Interviewer: What surface of the target does this binder cover?

Designer: A largely hydrophobic patch of helices, bordered by charged side chains and loops, on a vitamin B12 dependent methionine synthase from Bacillota, possibly just one domain of it. The binder is a nanobody. All structures and binding effects here are computed, with no experimental measurement behind them.

Interviewer: The target sequence is: MEPVILHLPFELSEEELMEKLRLKEGHPYRNRVLELAEEARKIAAPKVIYKHAYVDSNDEHKVIIDGITFKSRILSVNLEAIHRVFPFVVTSGVELEAWGKGITDMFENFCADTIQEIILESASENFKGILDQECGLASASNMNPGSLPDWPITEQKPLFQLLGQVKEQIGVELTESFLLLPVKSISGIRFPKEGTFENCQLCPREKCPGRKSPYNPELKAKYQ

The starting nanobody is: QVKLEESGGGLVQAGGSLRLSCAASERLFRAKAMAWFRQAPGAEREFVAVINRSGGLTYYADSVKGRFTISRDNAKVTVYLQMNNLKREDTAVYFCAVLVSGIPFDEPEYYDYWGQGTQVTVSS

Predicted structure:
């Protein structure tokens, strides 16, 4: 099937921004932060490329999706009884990246970086909601190459191959070092699954700023 | 375990130079910023210099501006502090630190990870 491009809605909450910036009420920088947030709202054009893709075959250590091979035991287990999956790349957009690169003050640059993170997160959540509603997904999960050792960042290459023309369509480049540009971009596969799977449940790190779920040692044993 | 390891400290005569290094794990090297702080005996930890993730922006405390240069080598996951024209008041333990999130980059309470420190002593 052909990829779909969506321009995504997003929310940039002032309360969330101030919390992530660790700025207390009355801090002298707060007014400048609000000005930067308003600039970003006018410029931001977050977007996604995704497609409907189908699992061709599945074994203990790999899965083939629309003829493209992915090597991950955890991905294979998660997709065992799944027919349709949704590979995707979400980006905060080249527009917002260009805006941030034009900011040379250190304080404002850190603020812009945080604004970009919030916009990416909001747009990504809105994409999940739009997709789940349009496809009738009562429960769904994501896996992201690079979030677990079993599915390393090098697997972004087959993901980009599966989607096709990602740079041309939404401006996201996969570099030779397997970084995404714009940096505020995320790649993955969304799929239907009872109960929500989170990569954090398999990660024993005590502190993680992006952690969405507590570590679950019983769940990790299941995938061994 | 996350680790920051400083090196390059030592004894140096006033007017001399030293270069400090801070080795960080690749995971930490891509945090928002890396910085140097210092602490003289009986004093609070004070900001020295900061460099952002890309290496394109730097900021310095007034007391070291023009004498110290912060830089980073992303290929080697290392941050450096080149200290020139050292003065007796530069004598301190120098700490490398990582800022994961937040903006107050010159306030030590906002930094998430710290090295153990390396001693710099400037003699007359």
């Amino acid at each position: 099937m052909e990829p779909v491009i969506l321009h995504l809605p997003f929310e940039l909450s002032e309360e969330e921004l101030m919390e992530k910036l660790r700025l207390k009420e009355g801090h002298p920088y707060r007014n400048r932060v609000l000005e930067l947030a308003e600039e970003a709202r006018k410029i931001a054009a977050p977007k996604v490329i995704y497609k409907h893709a189908y699992v061709d075959s599945n074994d203990e250590h790999k899965v083939i999706i629309d003829g493209i091979t992915f090597k991950s035991r955890i991905l294979s287990v998660n997709l065992e009884a799944i027919h349709r999956v949704f590979p995707f790349v979400v980006t905060s957009g080249v527009e917002l990246e260009a805006w941030g690169k034009g900011i040379t003050d250190m304080f404002e640059n850190f603020c812009a970086d945080t604004i970009q993170e919030i916009i990416l997160e909001s747009a990504s959540e809105n994409f999940k909601g739009i997709l789940d509603q349009e496809c009738g997904l009562a429960s769904a999960s994501n896996m992201n190459p690079g979030s677990l050792p079993d599915w390393p960042i090098t697997e972004q290459k087959p993901l980009f191959q599966l989607l096709g023309q990602v740079k041309e369509q939404i401006g996201v480049e996969l570099t030779e070092s397997f970084l995404l540009l714009p940096v505020k971009s995320i790649s993955g596969i969304r799929f239907p699954k009872e109960g929500t799977f989170e990569n954090c449940q398999l990660c024993p790190r005590e502190k993680c700023p992006g952690r969405k779920s507590p570590y679950n040692p019983e769940l990790k044993a299941k995938y061994q | 375990q996350v680790k920051l390891e400083e090196s390059g400290g030592g004894l140096v005569q006033a007017g001399g130079s030293l270069r400090l290094s801070c080795a960080a794990s690749e995971r930490l090297f891509r945090a928002k910023a890396m910085a140097w702080f210092r602490q003289a005996p009986g004093a609070e930890r004070e900001f020295v210099a900061v460099i952002n993730r890309s290496g394109g922006l730097t900021y310095y405390a007034d007391s070291v501006k023009g004498r110290f240069t912060i830089s980073r080598d992303n290929a080697k996951v290392t941050v450096y502090l080149q200290m020139n024209n050292l003065k007796r008041e530069d004598t301190a333990v120098y700490f490398c630190a990582v800022l994961v999130s937040g903006i107050p980059f010159d306030e030590p309470e906002y930094y998430d990870y710290w090295g153990q420190g390396t001693q710099v002593t400037v003699s007359s």

Numbering runs sequentially along each chain, without an antibody scheme. Each design mutates the baseline, meaning the best binder so far. Can P104F in CDR3 be regarded as beneficial?

Designer: Yes, it is predicted to be. The proline only grazes the target's L21 and R22, while the phenylalanine lies against its L23, H27 and Y29, probably covering surface that the small ring could not reach. The binder's neighbouring I103 gives up its backbone hydrogen bond and contact with target L21 and meets L23 and Y29 instead. This design becomes the baseline.

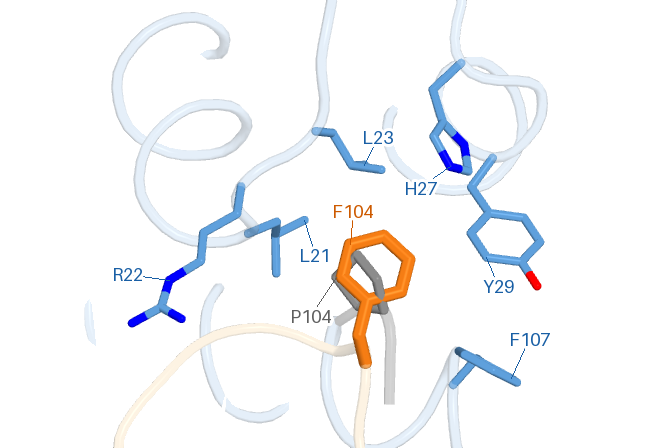
P104F beside target L21, R22, L23, H27 and Y29, with the old side chain gray, the new one orange and target residues blue. Each close-up shows one of several predicted models, with close polar atoms joined by dashes; the text counts only contacts that most of the models share.

Interviewer: Can you tell me whether R27H in CDR1 damages the interface?

Designer: No, predicted binding holds. The arginine sits near the target's R205, another positive charge, and the histidine makes no lasting contact. Removing that apparent repulsion brings no gain, perhaps because exposed, flexible side chains can avoid each other. The baseline keeps R27.

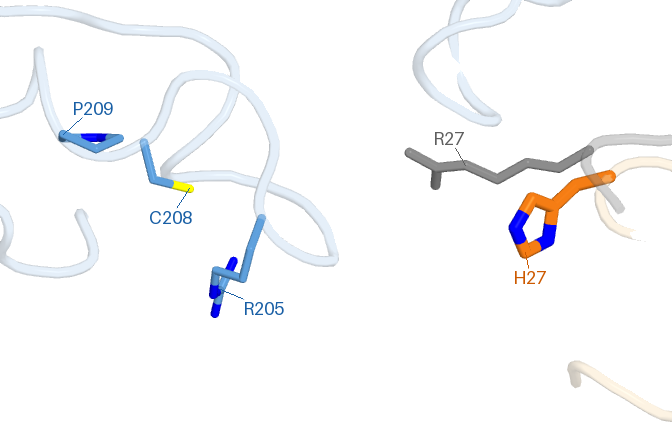
R27H with target R205, C208 and P209.

Interviewer: If you tried A31S in CDR1 with R53W in CDR2, what would you anticipate?

Designer: A predicted improvement. The arginine forms a salt bridge with the target's D113 but also lies near its positive K184. Tryptophan hydrogen-bonds to D113 and rests against it and V183, without that repulsion. At binder position 31, alanine has no stable contact and serine just brushes the same region. The tryptophan looks the likelier cause, though this design cannot separate them. Both are carried forward.

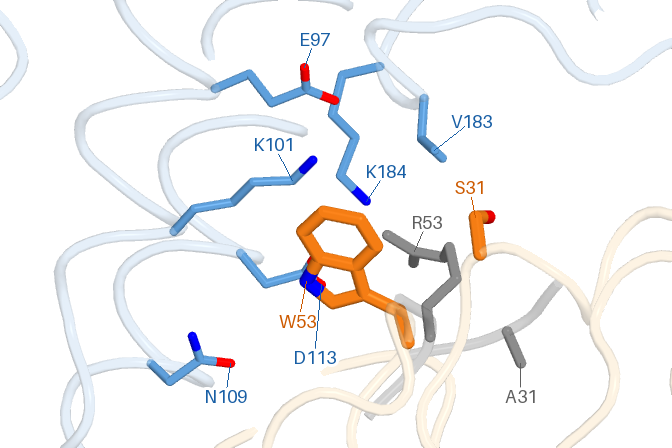
R53W and A31S with target E97, K101, D113, V183 and K184.

Interviewer: Does R30S in CDR1, together with P108A in CDR3, help engage the target?

Designer: Yes, the prediction improves, though the contacts do little to explain it. The arginine leans on the target's L179, which serine hardly reaches, and neither proline nor alanine at binder position 108 has a persistent contact. The binder's D112 gains a backbone hydrogen bond with target K207, so the loops may settle differently. Both mutations join the baseline.

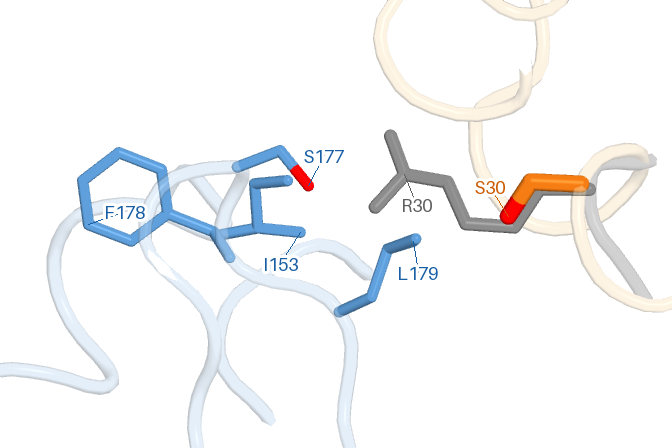
R30S with target I153, S177, F178 and L179.

Interviewer: Does I103L in CDR3 harm the interface?

Designer: No, binding is expected to hold. Isoleucine nestles among the target's L23, F107, F110 and C111. Leucine keeps those neighbours and adds L21, with no clear benefit. This hydrophobic pocket seems to accept either branching pattern at this size. I103 stays.

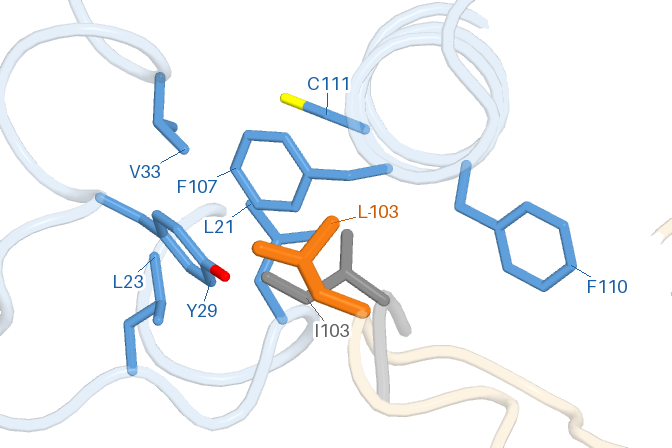
I103L among target L21, L23, F107, F110 and C111.

Interviewer: What would you expect from A33P in CDR1?

Designer: An improvement in predicted binding. Alanine and proline both touch the target's F110. With proline, the binder's V50 also reaches F110 and its I103 meets target Y29, although its Y59 loses contact with target M106. Proline may fit the aromatic ring more snugly, or restrain the backbone in a useful shape. It enters the baseline.

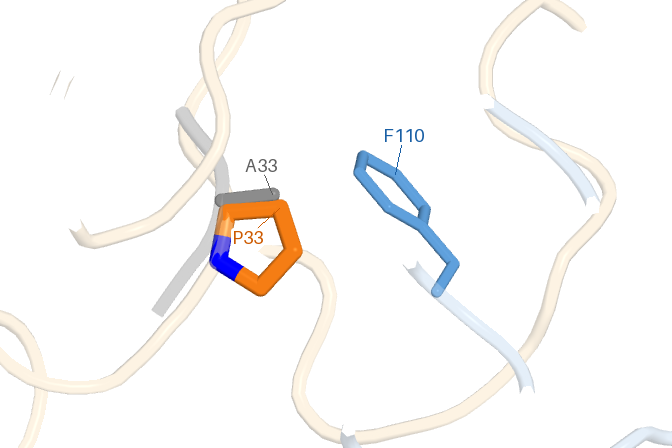
A33P next to target F110.

Interviewer: Can F29T in CDR1 with F105D in CDR3 be considered beneficial?

Designer: No, the pair is predicted to be severely detrimental, and no reliable bound arrangement emerges, so there are no new contacts to read. The binder's F105 normally lies against target M106, F107 and F110, where a charged aspartate would probably be costly to bury. Its F29 only skims target P209, but could be supporting the shape of CDR1. Either loss might matter, and neither mutation is kept.

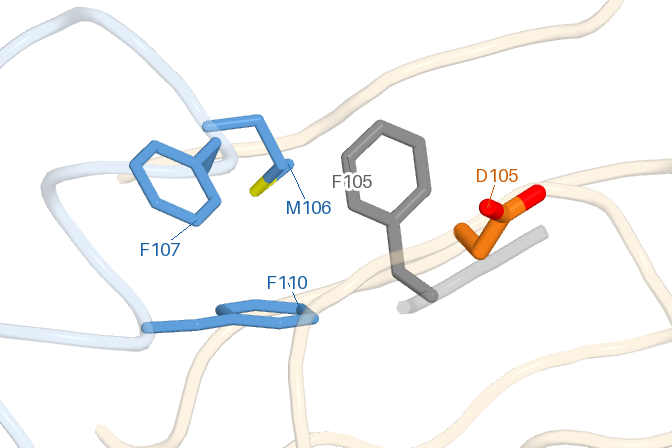
F105D with target M106, F107 and F110.

Interviewer: Would L28R in CDR1 damage the interface?

Designer: No, predicted binding stays about level. Leucine's contact with the target's P209 gives way to an arginine near the positive R205, and the binder's Y113 loses its hold on target K207. Those changes look unfavourable, so this edge of the site appears forgiving. The baseline retains L28.

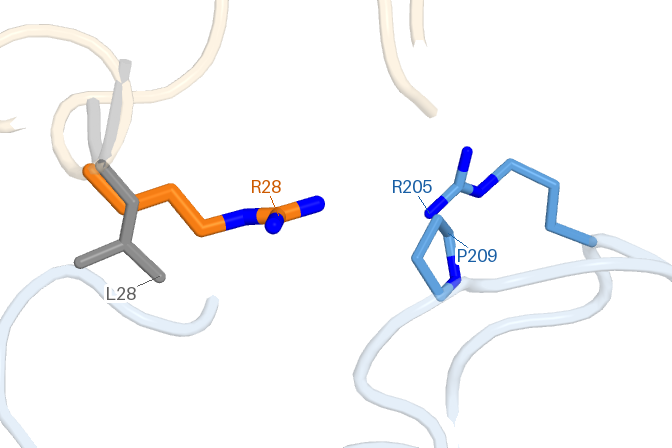
L28R with target R205 and P209.

Interviewer: And if you tried P33L in CDR1?

Designer: A large predicted decline. Leucine still touches the target's F110, but the binder's L99 loses that ring and its L28 loses target P209. Since alanine is workable here and proline better, I infer that space is tight and the longer side chain displaces its neighbours. P33 remains.

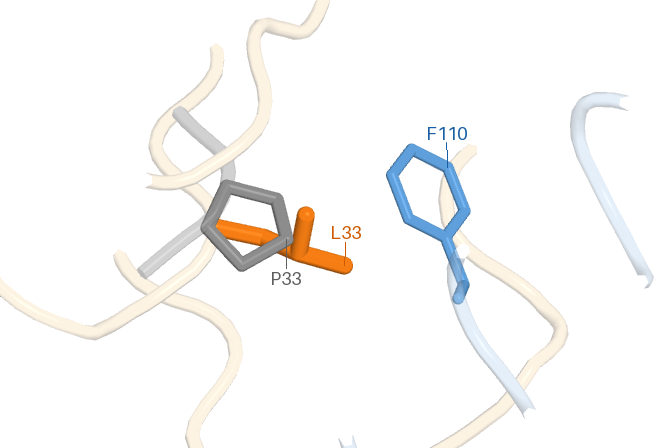
P33L next to target F110.

Interviewer: Is S101D in CDR3 beneficial?

Designer: No, it is inconsequential in the predictions. Serine hydrogen-bonds to the backbone of the target's K20. Aspartate rests against that lysine instead, but also approaches the negative E117. The binder's V2 loses contact with target R205, and its Y113 loses a hydrogen bond to K207. With both charges nearby, an acid may have little to gain. S101 stays.

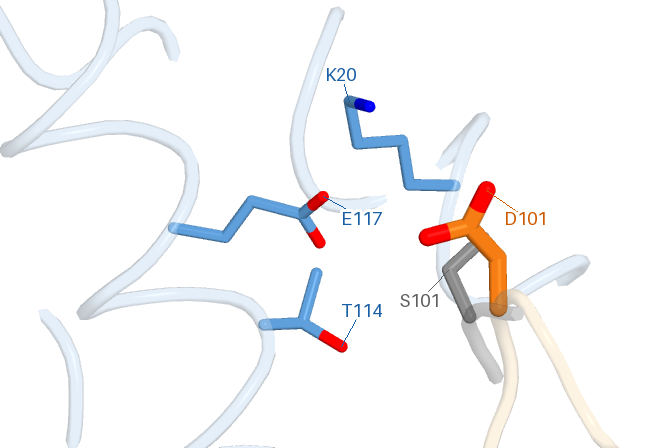
S101D with target K20, T114 and E117.

Interviewer: Can you say whether L57D in CDR2 hurts the interface?

Designer: Yes, predicted binding suffers badly. Leucine covers the target's T104, M106 and N109. Aspartate keeps M106 and hydrogen-bonds to N109, but loses T104, while the binder's W53 trades target L181 for D113. The new hydrogen bonding probably cannot repay the lost hydrophobic cover and the cost of stripping water from a carboxylate. The baseline keeps leucine.

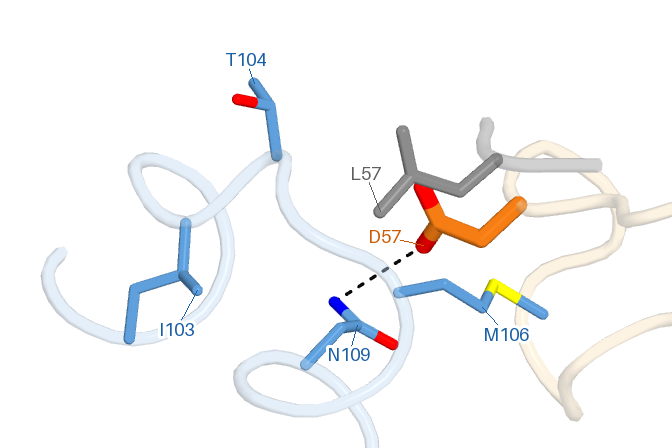
L57D with target I103, T104, M106 and N109.

Interviewer: What outcome would you anticipate for S31E in CDR1 with F105Y in CDR3?

Designer: Essentially no predicted change. Glutamate makes firmer contact with the target's V183 than serine does, but forms no salt bridge with nearby K184. Tyrosine keeps phenylalanine's partners, target M106, F107 and F110. That fits the idea that the ring matters at binder position 105 and a hydroxyl is tolerated, though the two mutations could offset each other. Neither is adopted.

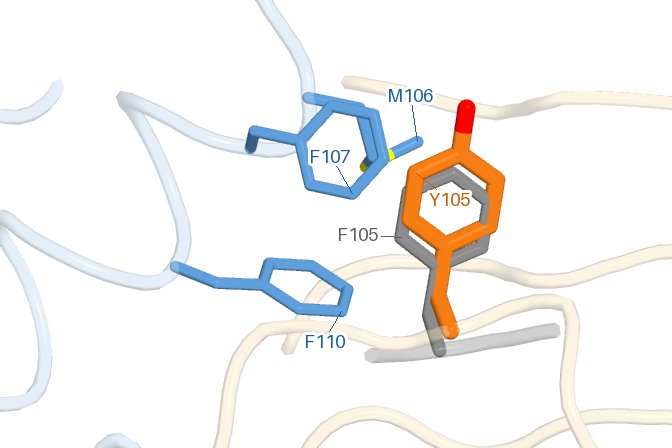
F105Y with target M106, F107 and F110.

Interviewer: Can I103W with Y113Q, both in CDR3, be regarded as helpful?

Designer: No, the predicted effect is strongly detrimental. Tryptophan reaches the target's L21 and V33 and makes a backbone hydrogen bond with L21, but loses isoleucine's contact with F110. The binder's Y113 lies against target K207 and P209 and hydrogen-bonds to the backbone of K207 and C208, whereas glutamine scarcely reaches that loop. An overfilled pocket, the missing tyrosine or both could be responsible. The baseline stands.

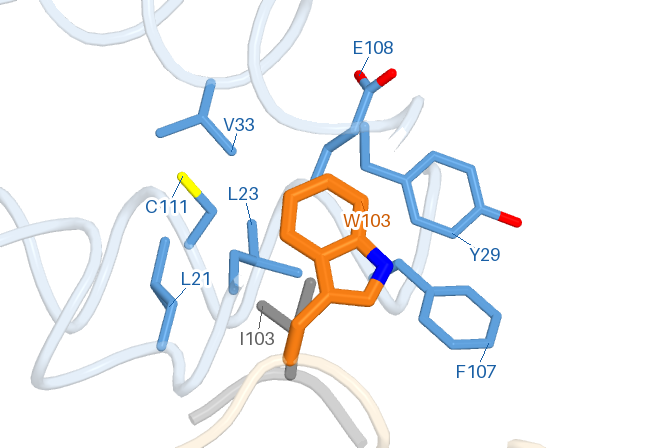
I103W among target L21, L23, Y29, V33, F107 and C111.

Interviewer: Does W53V in CDR2 with G102I in CDR3 damage the interface?

Designer: Yes, binding is predicted to suffer greatly. In this baseline the tryptophan spans the target's E97, K101, L181 and V183, while valine only brushes D113 and V183. Glycine has just glancing contacts, and isoleucine presses against target L21, F110 and C111. However, the binder's S101 loses its hydrogen bond to target K20 and its I103 loses F110. I suspect a gap in one place and crowding in the other, but cannot divide the blame. Both are dropped.

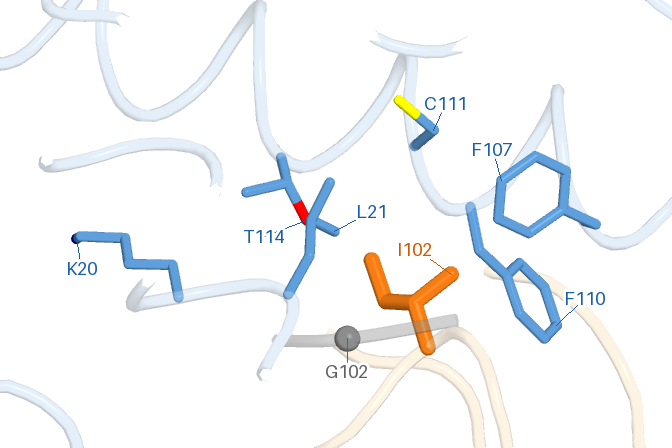
G102I with target K20, L21, F110, C111 and T114.

Interviewer: If you tried P33A with W53R, restoring the starting residues in CDR1 and CDR2, what would you expect?

Designer: A predicted decline. Alanine still touches the target's F110. Arginine makes salt bridges with target E97 and D113 and a hydrogen bond to Q116, but gives up K101 and L181 and sits close to the positive K184. Exposed salt bridges may be worth less than a broad aromatic contact. Yet alanine already fared worse than proline on its own, so arginine's share is uncertain. Neither reversion is kept.

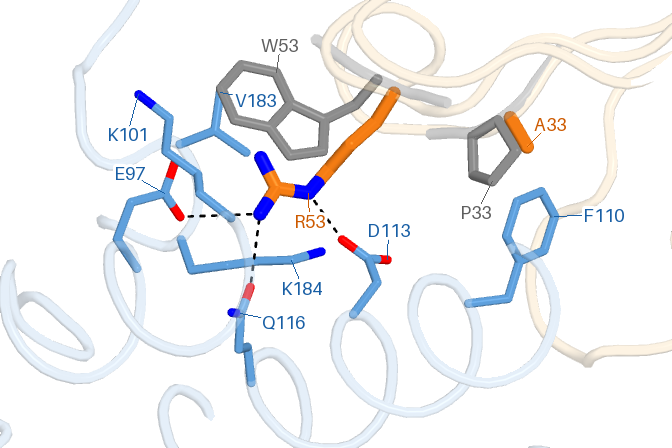
W53R and P33A with target E97, K101, F110, D113, Q116 and K184.

Interviewer: Which design is best overall?

Designer: The one carrying R30S, A31S, A33P, R53W, P104F and P108A. Its predicted binding is far better than the starting nanobody's, and its interface is modelled with confidence.

Its sequence is: QVKLEESGGGLVQAGGSLRLSCAASERLFSSKPMAWFRQAPGAEREFVAVINWSGGLTYYADSVKGRFTISRDNAKVTVYLQMNNLKREDTAVYFCAVLVSGIFFDEAEYYDYWGQGTQVTVSS

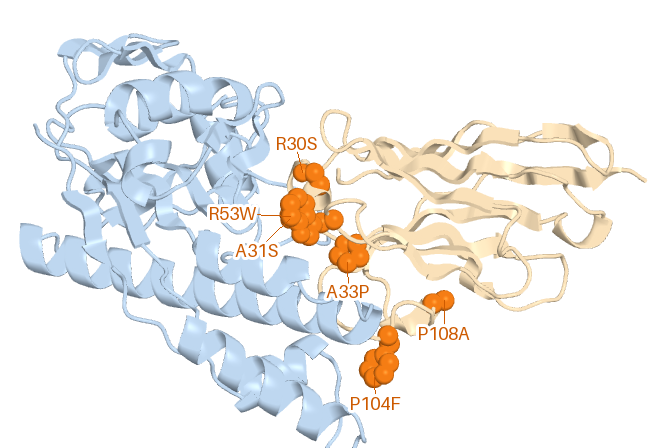
The final complex, with the target pale blue, the binder pale orange and side chains that differ from the start as orange spheres.

Interviewer: What does this target want from a binder?

Designer: The predictions favor close hydrophobic cover around the target's M106, F107 and F110. On the binder, that means a compact proline at 33, leucine at 57, isoleucine or leucine at 103 and an aromatic ring at 105, with V50 and L99 also meeting target F110. Phenylalanine at binder position 104 extends the cover to target L23 and H27.

On evidence from paired mutations, they also favor tryptophan at 53, glycine at 102 and tyrosine at 113 in the binder. Its D112 keeps a salt bridge with target R22 at the rim, though that is untested, and charge changes at binder positions 27, 28 and 101 offer no predicted gain.

Avoid aspartate at binder position 57 and probably 105, and extra bulk at 33 and possibly 102 and 103. An added contact or hydrogen bond seems to count for little if it disturbs the fit around it.